Our target is a DUF5071 domain-containing protein from Bacillales, or possibly one domain of it.

Here is its sequence: MDHLREYLPKDKHDFESVAVLKGLEREKITELIPNLLEWLRDMNWPIAAEIARLLLRYPEEVIPHLWMVLRSGDEIWKYWCLEYLVGELPRIHFLVFKEELERIANQPTRGEELEEVHSAARRVLEFFGTN

The site is helical. One stretch runs from Glu60 to Met68 and another from Arg91 to Glu100, with Arg26 nearby, so a binder meets both hydrophobic and charged side chains.

We start from this 63-residue, three-helix minibinder: MKRRRSRSEEEAIEEAYRVLKEAFPDADEESIRRYLEAIAEVNPELLERIAEAGREFLEELRQ

Predicted starting complex, target first:
């Protein structure tokens, strides 16, 4: 783990590190997933969209960390993870989120409502409802 | 990172595997195993939620 931290982006413009990450073995990149998810706290950061696409290569390993994001108190982070990751998951991995997405869509916390997390949850649910 | 699993955790993995394989018979077995291994490493309590969600999906298919 600690020796792998040198692969993490050094700042929001570090596309070279992202390019190196795309070539890492599965065992190495999956240990970095919690650190890479931090870049989705603000999708306005220039490298964030490329990191999201990278994470979608490992849907099996991303799920437990995404679950922890959805259960966190960081509503902006939840919003971006729903928009860029959860809605792109294969149906087999989506099922674990369905009940929590329905809770967010229908009974959001005040923070989830203010940050429009409920709207993002509805969009994800509608996508999987038509597919 | 490697740790010893309890018998109940191993049983939860196998139960979730059986449910997911029934719900998604064409899904790759290695992919399902990788998924459940990742869950077990990070949040093993989610294994039961996965099994329950799969059972609900199977029930919906019967309708």
């Amino acid at each position: 783990m600690d020796h792998l931290r040198e692969y993490l982006p050094k700042d929001k413009h570090d596309f070279e590190s992202v390019a190196v990450l795309k070539g890492l073995e599965r065992e190495k990149i999956t240990e970095l997933i919690p650190n890479l998810l931090e870049w989705l706290r603000d999708m306005n950061w220039p490298i964030a969209a490329e990191i999201a696409r990278l994470l979608l290569r490992y849907p099996e390993e991303v799920i437990p960390h995404l679950w922890m994001v959805l259960r966190s108190g960081d509503e902006i982070w939840k919003y971006w993870c729903l928009e860029y990751l959860v809605g792109e998951l294969p149906r087999i991995h989506f099922l674990v989120f369905k009940e929590e997405l329905e809770r967010i869509a229908n009974q959001p916390t005040r923070g989830e409502e203010l940050e429009e997390v409920h709207s993002a949850a509805r969009r994800v649910l509608e996508f999987f409802g038509t597919n | 990172m490697k740790r010893r699993r309890s018998r109940s955790e191993e049983e939860a993995i196998e139960e979730a595997y059986r449910v997911l394989k029934e719900a998604f018979p064409d899904a790759d077995e290695e992919s399902i195993r990788r998924y459940l291994e990742a869950i077990a490493e990070v949040n093993p309590e989610l294994l039961e939620r996965i099994a329950e969600a799969g059972r609900e999906f199977l029930e919906e298919l019967r309708q």

All the structures and binding effects here are calculated, and would need experiments to confirm them. We compare each mutant with the baseline, the best design up to that point.

We begin with binder glutamate 60 to valine. This third-helix glutamate forms a salt bridge with the target's Lys98. The substitution is predicted to be strongly deleterious, and the mutant cannot be placed reliably on the target. Valine removes the charge and, branching close to the backbone, suits helices poorly. Either could matter.

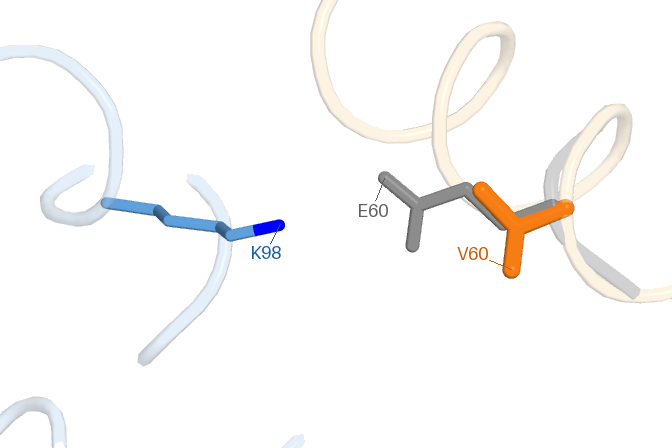
Binder glutamate 60 to valine, overlaid on the baseline pose near target Lys98, with the old side chain gray, the new one orange and target residues blue. Dashes in these pictures mark polar contacts in a single prediction; the text follows the consensus of the predictions, so the two can differ.

Next we take binder serine 8 to glutamate and tyrosine 35 to phenylalanine. Ser8 has no lasting contact, while Tyr35, in the second helix, rests against target Glu60, Ile63 and His93. This mutant is expected to be a much weaker binder. Phe35 keeps those neighbors and adds Val96, which binder Arg49 stops touching, and Glu8 stays uninvolved. The contacts do not explain so large a drop.

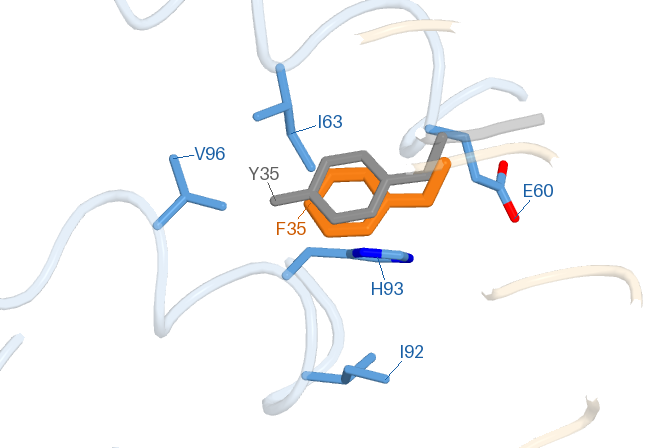
Binder tyrosine 35 to phenylalanine, with target Glu60, Ile63, Ile92, His93 and Val96.

Now tyrosine 35 to phenylalanine comes with alanine 53 to glutamine, where the binder's third helix meets target Leu95. The pair is far inferior by the score. The pose shifts, Gln53 leaves Leu95, and binder Arg34 loses its salt bridge to target Glu60. Glutamine may be too big here, although Phe35, shared with the previous mutant, is also suspect.

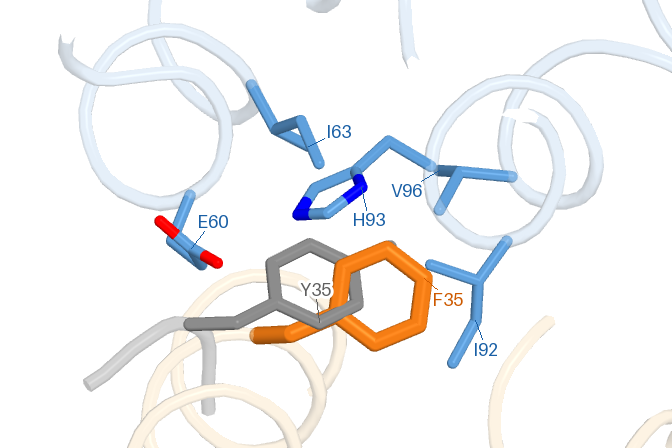
Binder tyrosine 35 to phenylalanine, among target Glu60, Ile63, Ile92, His93 and Val96.

Consider binder leucine 20 to valine with phenylalanine 57 to isoleucine. Leu20, in the first helix, touches target Ile92, and Phe57, in the third, lies against Arg91 and Leu95. Together they are predicted to weaken binding greatly, and no dependable pose emerges. Both new residues are smaller and less comfortable in helices, but we cannot apportion the blame.

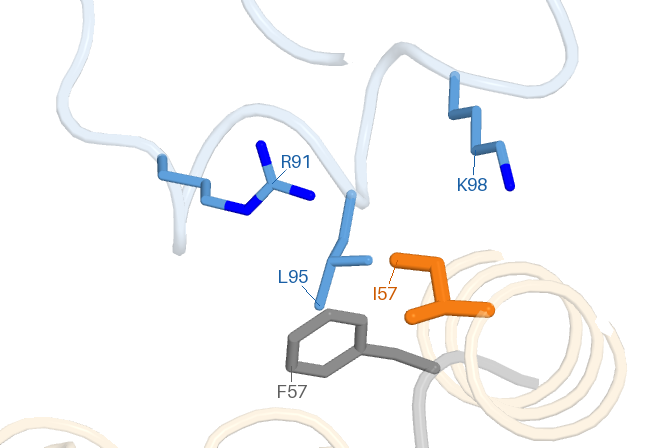
Binder phenylalanine 57 to isoleucine, near target Arg91, Leu95 and Lys98.

We return to binder position 35, taking tyrosine 35 to methionine alongside glutamate 52 to arginine. Glu52, in the third helix, has no regular partner. This mutant is expected to be a stronger binder and becomes the baseline. Met35 keeps the tyrosine's neighbors, Arg52 forms a salt bridge with target Glu99, and binder Ile39 reaches target Ile63. A flexible chain may settle better than a ring, and the charge reversal suits an acidic neighbor, so either could be responsible.

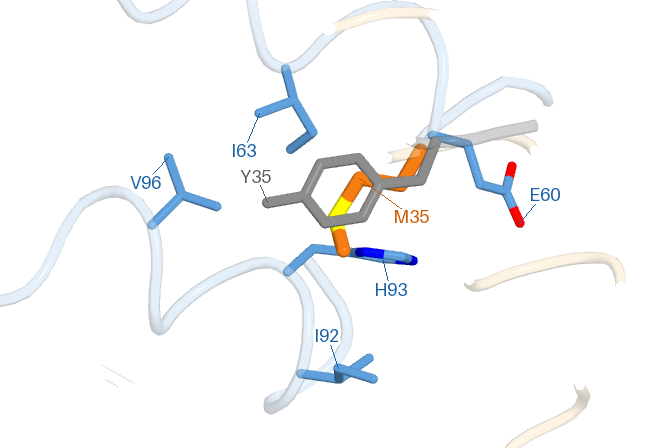
Binder tyrosine 35 to methionine, with target Glu60, Ile63, Ile92, His93 and Val96.

From there we try binder phenylalanine 24 to valine and serine 31 to threonine. Phe24 reaches from a loop across target Arg91, Ile92 and Leu95, and Ser31, in the second helix, hydrogen-bonds to target Glu60. The combination is expected to hurt. Val24 retains only Ile92, and Thr31 still touches the glutamate but loses the hydrogen bond. Both losses are plausible causes.

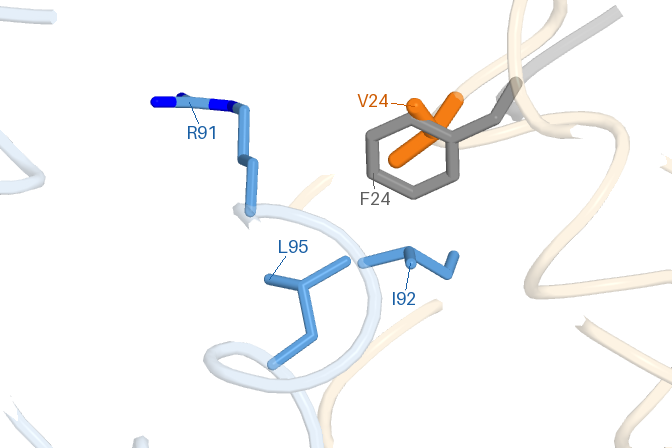
Binder phenylalanine 24 to valine, beside target Arg91, Ile92 and Leu95.

Then come binder arginine 34 to valine and glutamate 45 to phenylalanine. Arg34 pairs with target Glu60 but also sits near the positive Arg26, while Glu45 engages nothing consistently. The mutant is inferior by the score. Val34 touches target Glu60 and Glu61 without a charge to offer, and Phe45 finds no partner. Perhaps the salt bridge is worth more than the repulsion costs.

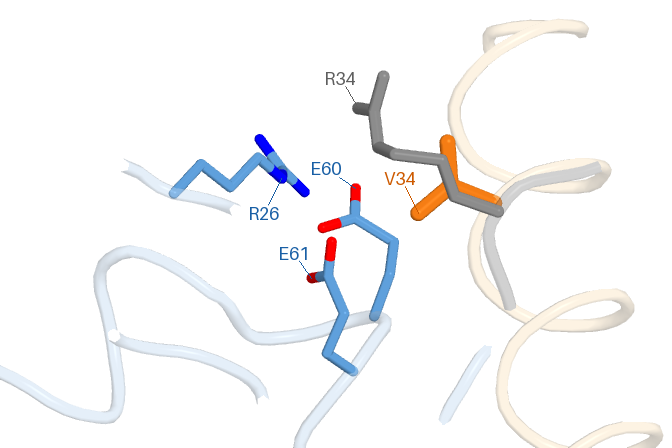
Binder arginine 34 to valine, with target Arg26, Glu60 and Glu61.

What about binder phenylalanine 57 to glutamate? In this baseline the ring touches only target Leu95. The substitution is predicted to strengthen binding, and we carry it forward. Glu57 forms a salt bridge with target Arg91, while binder Ile50 picks up Leu95 and binder Glu56 pairs with Lys98. This positive edge of the site apparently suits an acid, especially when another residue covers the leucine.

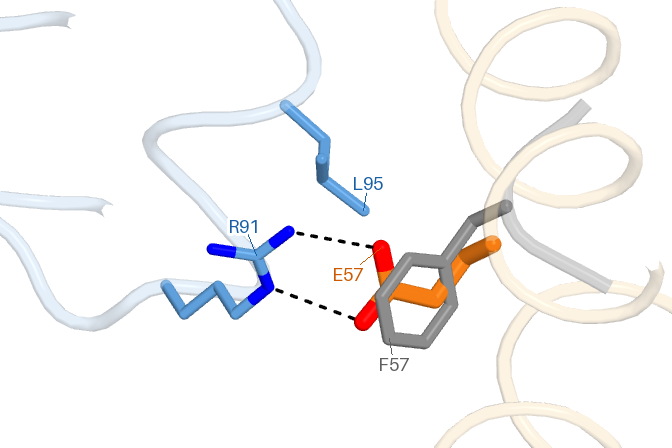
Binder phenylalanine 57 to glutamate, near target Arg91 and Leu95.

Binder alanine 12 to glycine alters a first-helix position away from the interface. It is predicted to be neutral, so Ala12 stays. Gly12 also makes no contact. The bridge from binder Glu56 to target Lys98 disappears, suggesting that it contributes little.

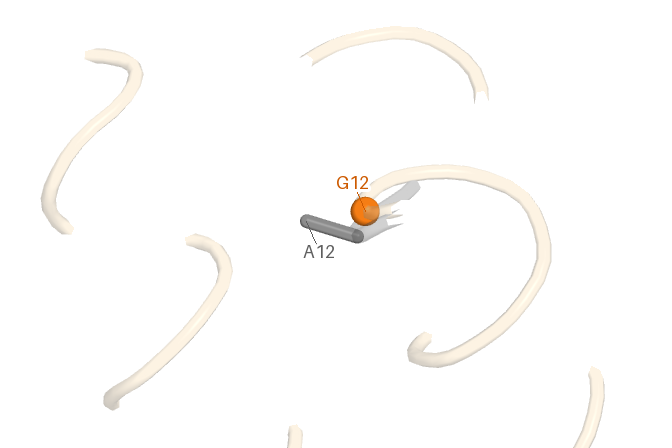
Binder alanine 12 to glycine, with no target residue close enough to draw.

Now we pair binder isoleucine 32 to methionine with glutamate 56 to serine. Ile32 leans on target Ile92, and Glu56 lies between the attraction of Lys98 and the repulsion of Glu99. The pair is expected to hurt badly, leaving the binding pose uncertain. Since the Glu56 bridge seems dispensable, disturbed packing at position 32 or a less stable helix with serine are likelier, though unproven, explanations.

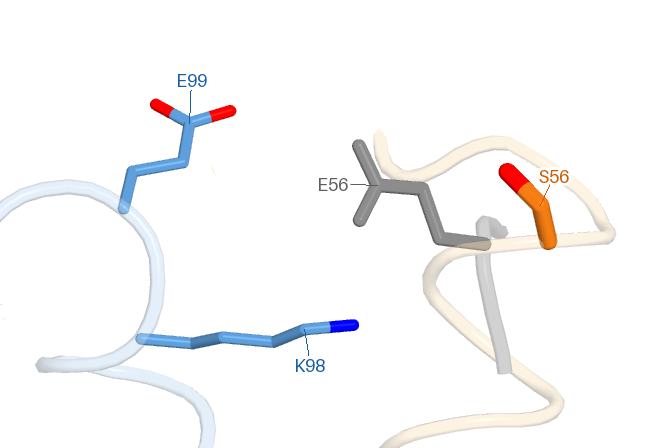
Binder glutamate 56 to serine, overlaid on the baseline pose near target Lys98 and Glu99.

Our next mutant combines binder valine 19 to isoleucine and asparagine 43 to valine. Val19 has no persistent target contact. Asn43, in the loop before the third helix, touches target Pro64 and hydrogen-bonds to its backbone. The changes are predicted to be beneficial, and both enter the baseline. Val43 gives up the hydrogen bond but nestles against Pro64, Trp67 and Met68, and the Glu56 bridge lapses. Covering that hydrophobic patch probably helps, though Ile19, still off the interface, might contribute within the binder.

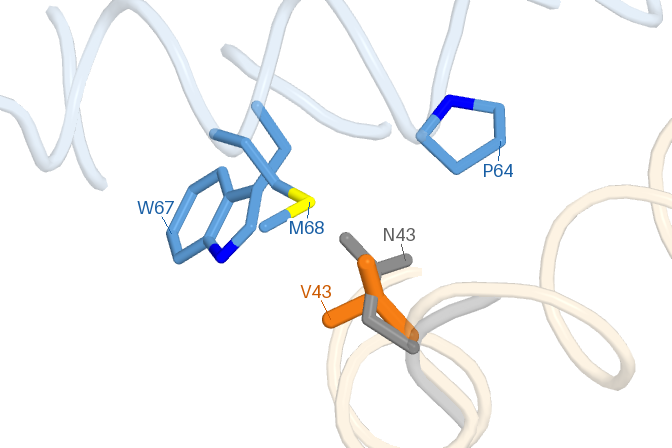
Binder asparagine 43 to valine, with target Pro64, Trp67 and Met68.

At the binder's amino terminus, we change methionine 1 to serine and arginine 7 to glutamate, neither of which holds on to the target. The mutant is about level by the score and is set aside. The new residues make no stable contacts either, which probably explains the indifference.

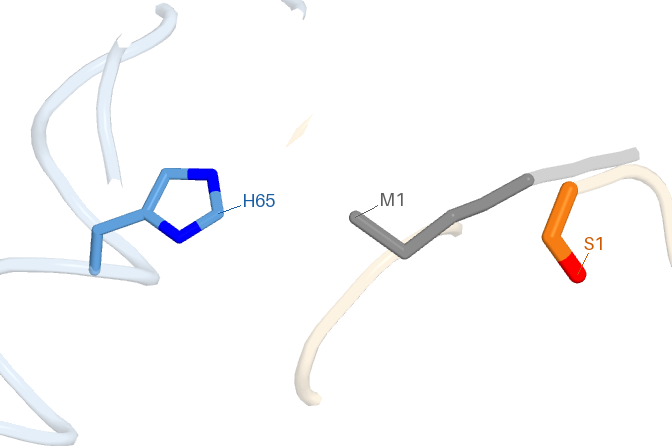
Binder methionine 1 to serine, with target His65.

Take binder serine 31 to tyrosine with arginine 49 to phenylalanine. Ser31 now hydrogen-bonds to target Glu60 and His93, while Arg49 lies along Trp67 and pairs with Glu99. We get what is expected to be a much weaker binder. Tyr31 adds contact with Pro59 and bonds to His93 but no longer to Glu60. Phe49 touches Val96 and Glu99, giving up Trp67 and the salt bridge. Binder Met35 and Ile50 also lose contacts, so the rings may trade away polar interactions while disturbing nearby packing.

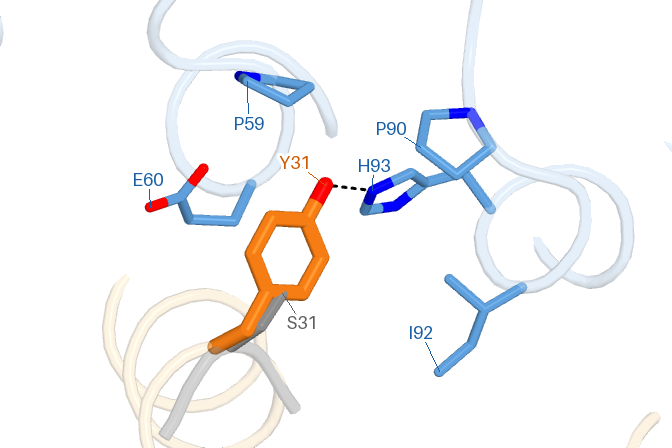
Binder serine 31 to tyrosine, among target Pro59, Glu60, Pro90, Ile92 and His93.

Here is binder phenylalanine 24 to valine by itself, replacing the ring that spans target Arg91, Ile92 and Leu95. It is predicted to weaken binding. Again Val24 reaches only Ile92, and binder Arg34 loses its bridge to target Glu60. With the substitution isolated, we can infer that valine is too small to do the ring's job.

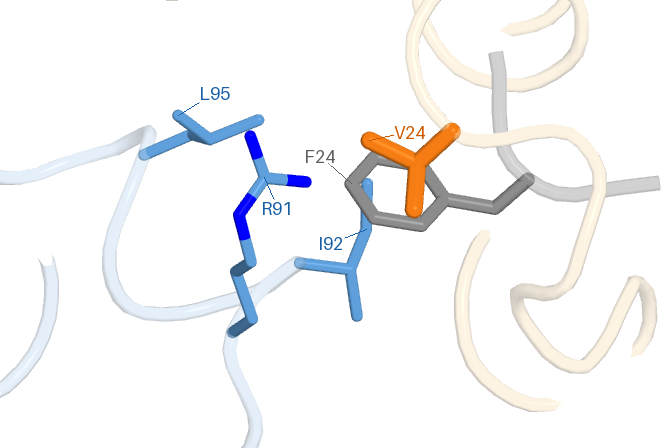
Binder phenylalanine 24 to valine, with target Arg91, Ile92 and Leu95.

We try binder glutamate 60 to arginine, reversing the charge that pairs with target Lys98. The effect is predicted to be neutral, and the baseline stands. Arg60 loses the bridge and approaches the like-charged Arg91. So that bridge seems inessential here, and valine's earlier trouble may reflect its shape or the different baseline.

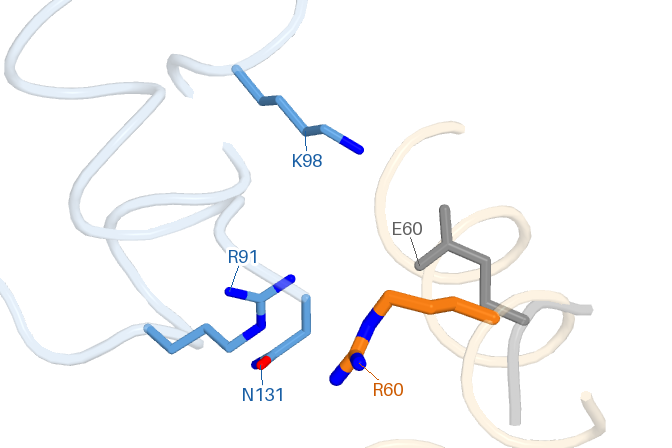
Binder glutamate 60 to arginine, near target Arg91, Lys98 and Asn131.

We also combine glutamate 60 to arginine with arginine 7 to glutamate, changing the binder's partner for Lys98 and a residue outside the interface. This is expected neither to help nor to hurt, and we keep neither substitution. Arg60 again sits near target Arg91, Glu7 stays free, and binder Arg34 gains a bridge to target Glu61. Both positions appear to tolerate either charge.

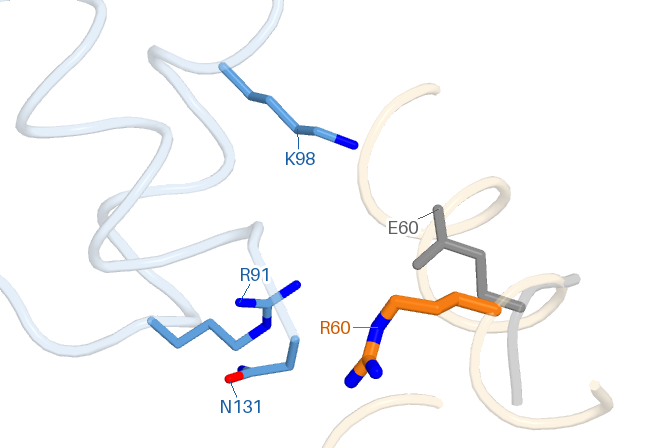
Binder glutamate 60 to arginine in the double mutant, with target Arg91, Lys98 and Asn131.

The best design overall therefore carries Ile19, Met35, Val43, Arg52 and Glu57. It is far superior to the start by the score, with a confidently modelled interface.

Its sequence is: MKRRRSRSEEEAIEEAYRILKEAFPDADEESIRRMLEAIAEVVPELLERIARAGREELEELRQ

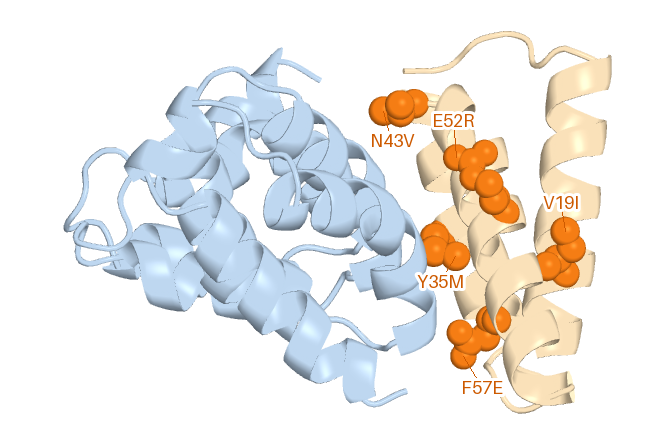
The final complex, target pale blue and binder pale orange, with side chains that differ from the start as orange spheres.

So what does this target want? The predictions favor a hydrophobic center. Binder Leu20, Ile32 and a large ring at 24 cover target Ile92, Met35 meets Ile63 and His93, and Val43 covers Pro64, Trp67 and Met68. Binder Leu46, Ile50 and the small Ala53 complete the surface over Val96 and Leu95.

Around that center, they favor matched polar partners: binder Ser31 and Arg34 for target Glu60, Arg49 and Arg52 for Glu99, and Glu57 for Arg91. They argue against valine at binder positions 24 and 60 and, less certainly because those substitutions came in pairs, against rings at 31 and 49, phenylalanine at 35 and removing the charge at 34.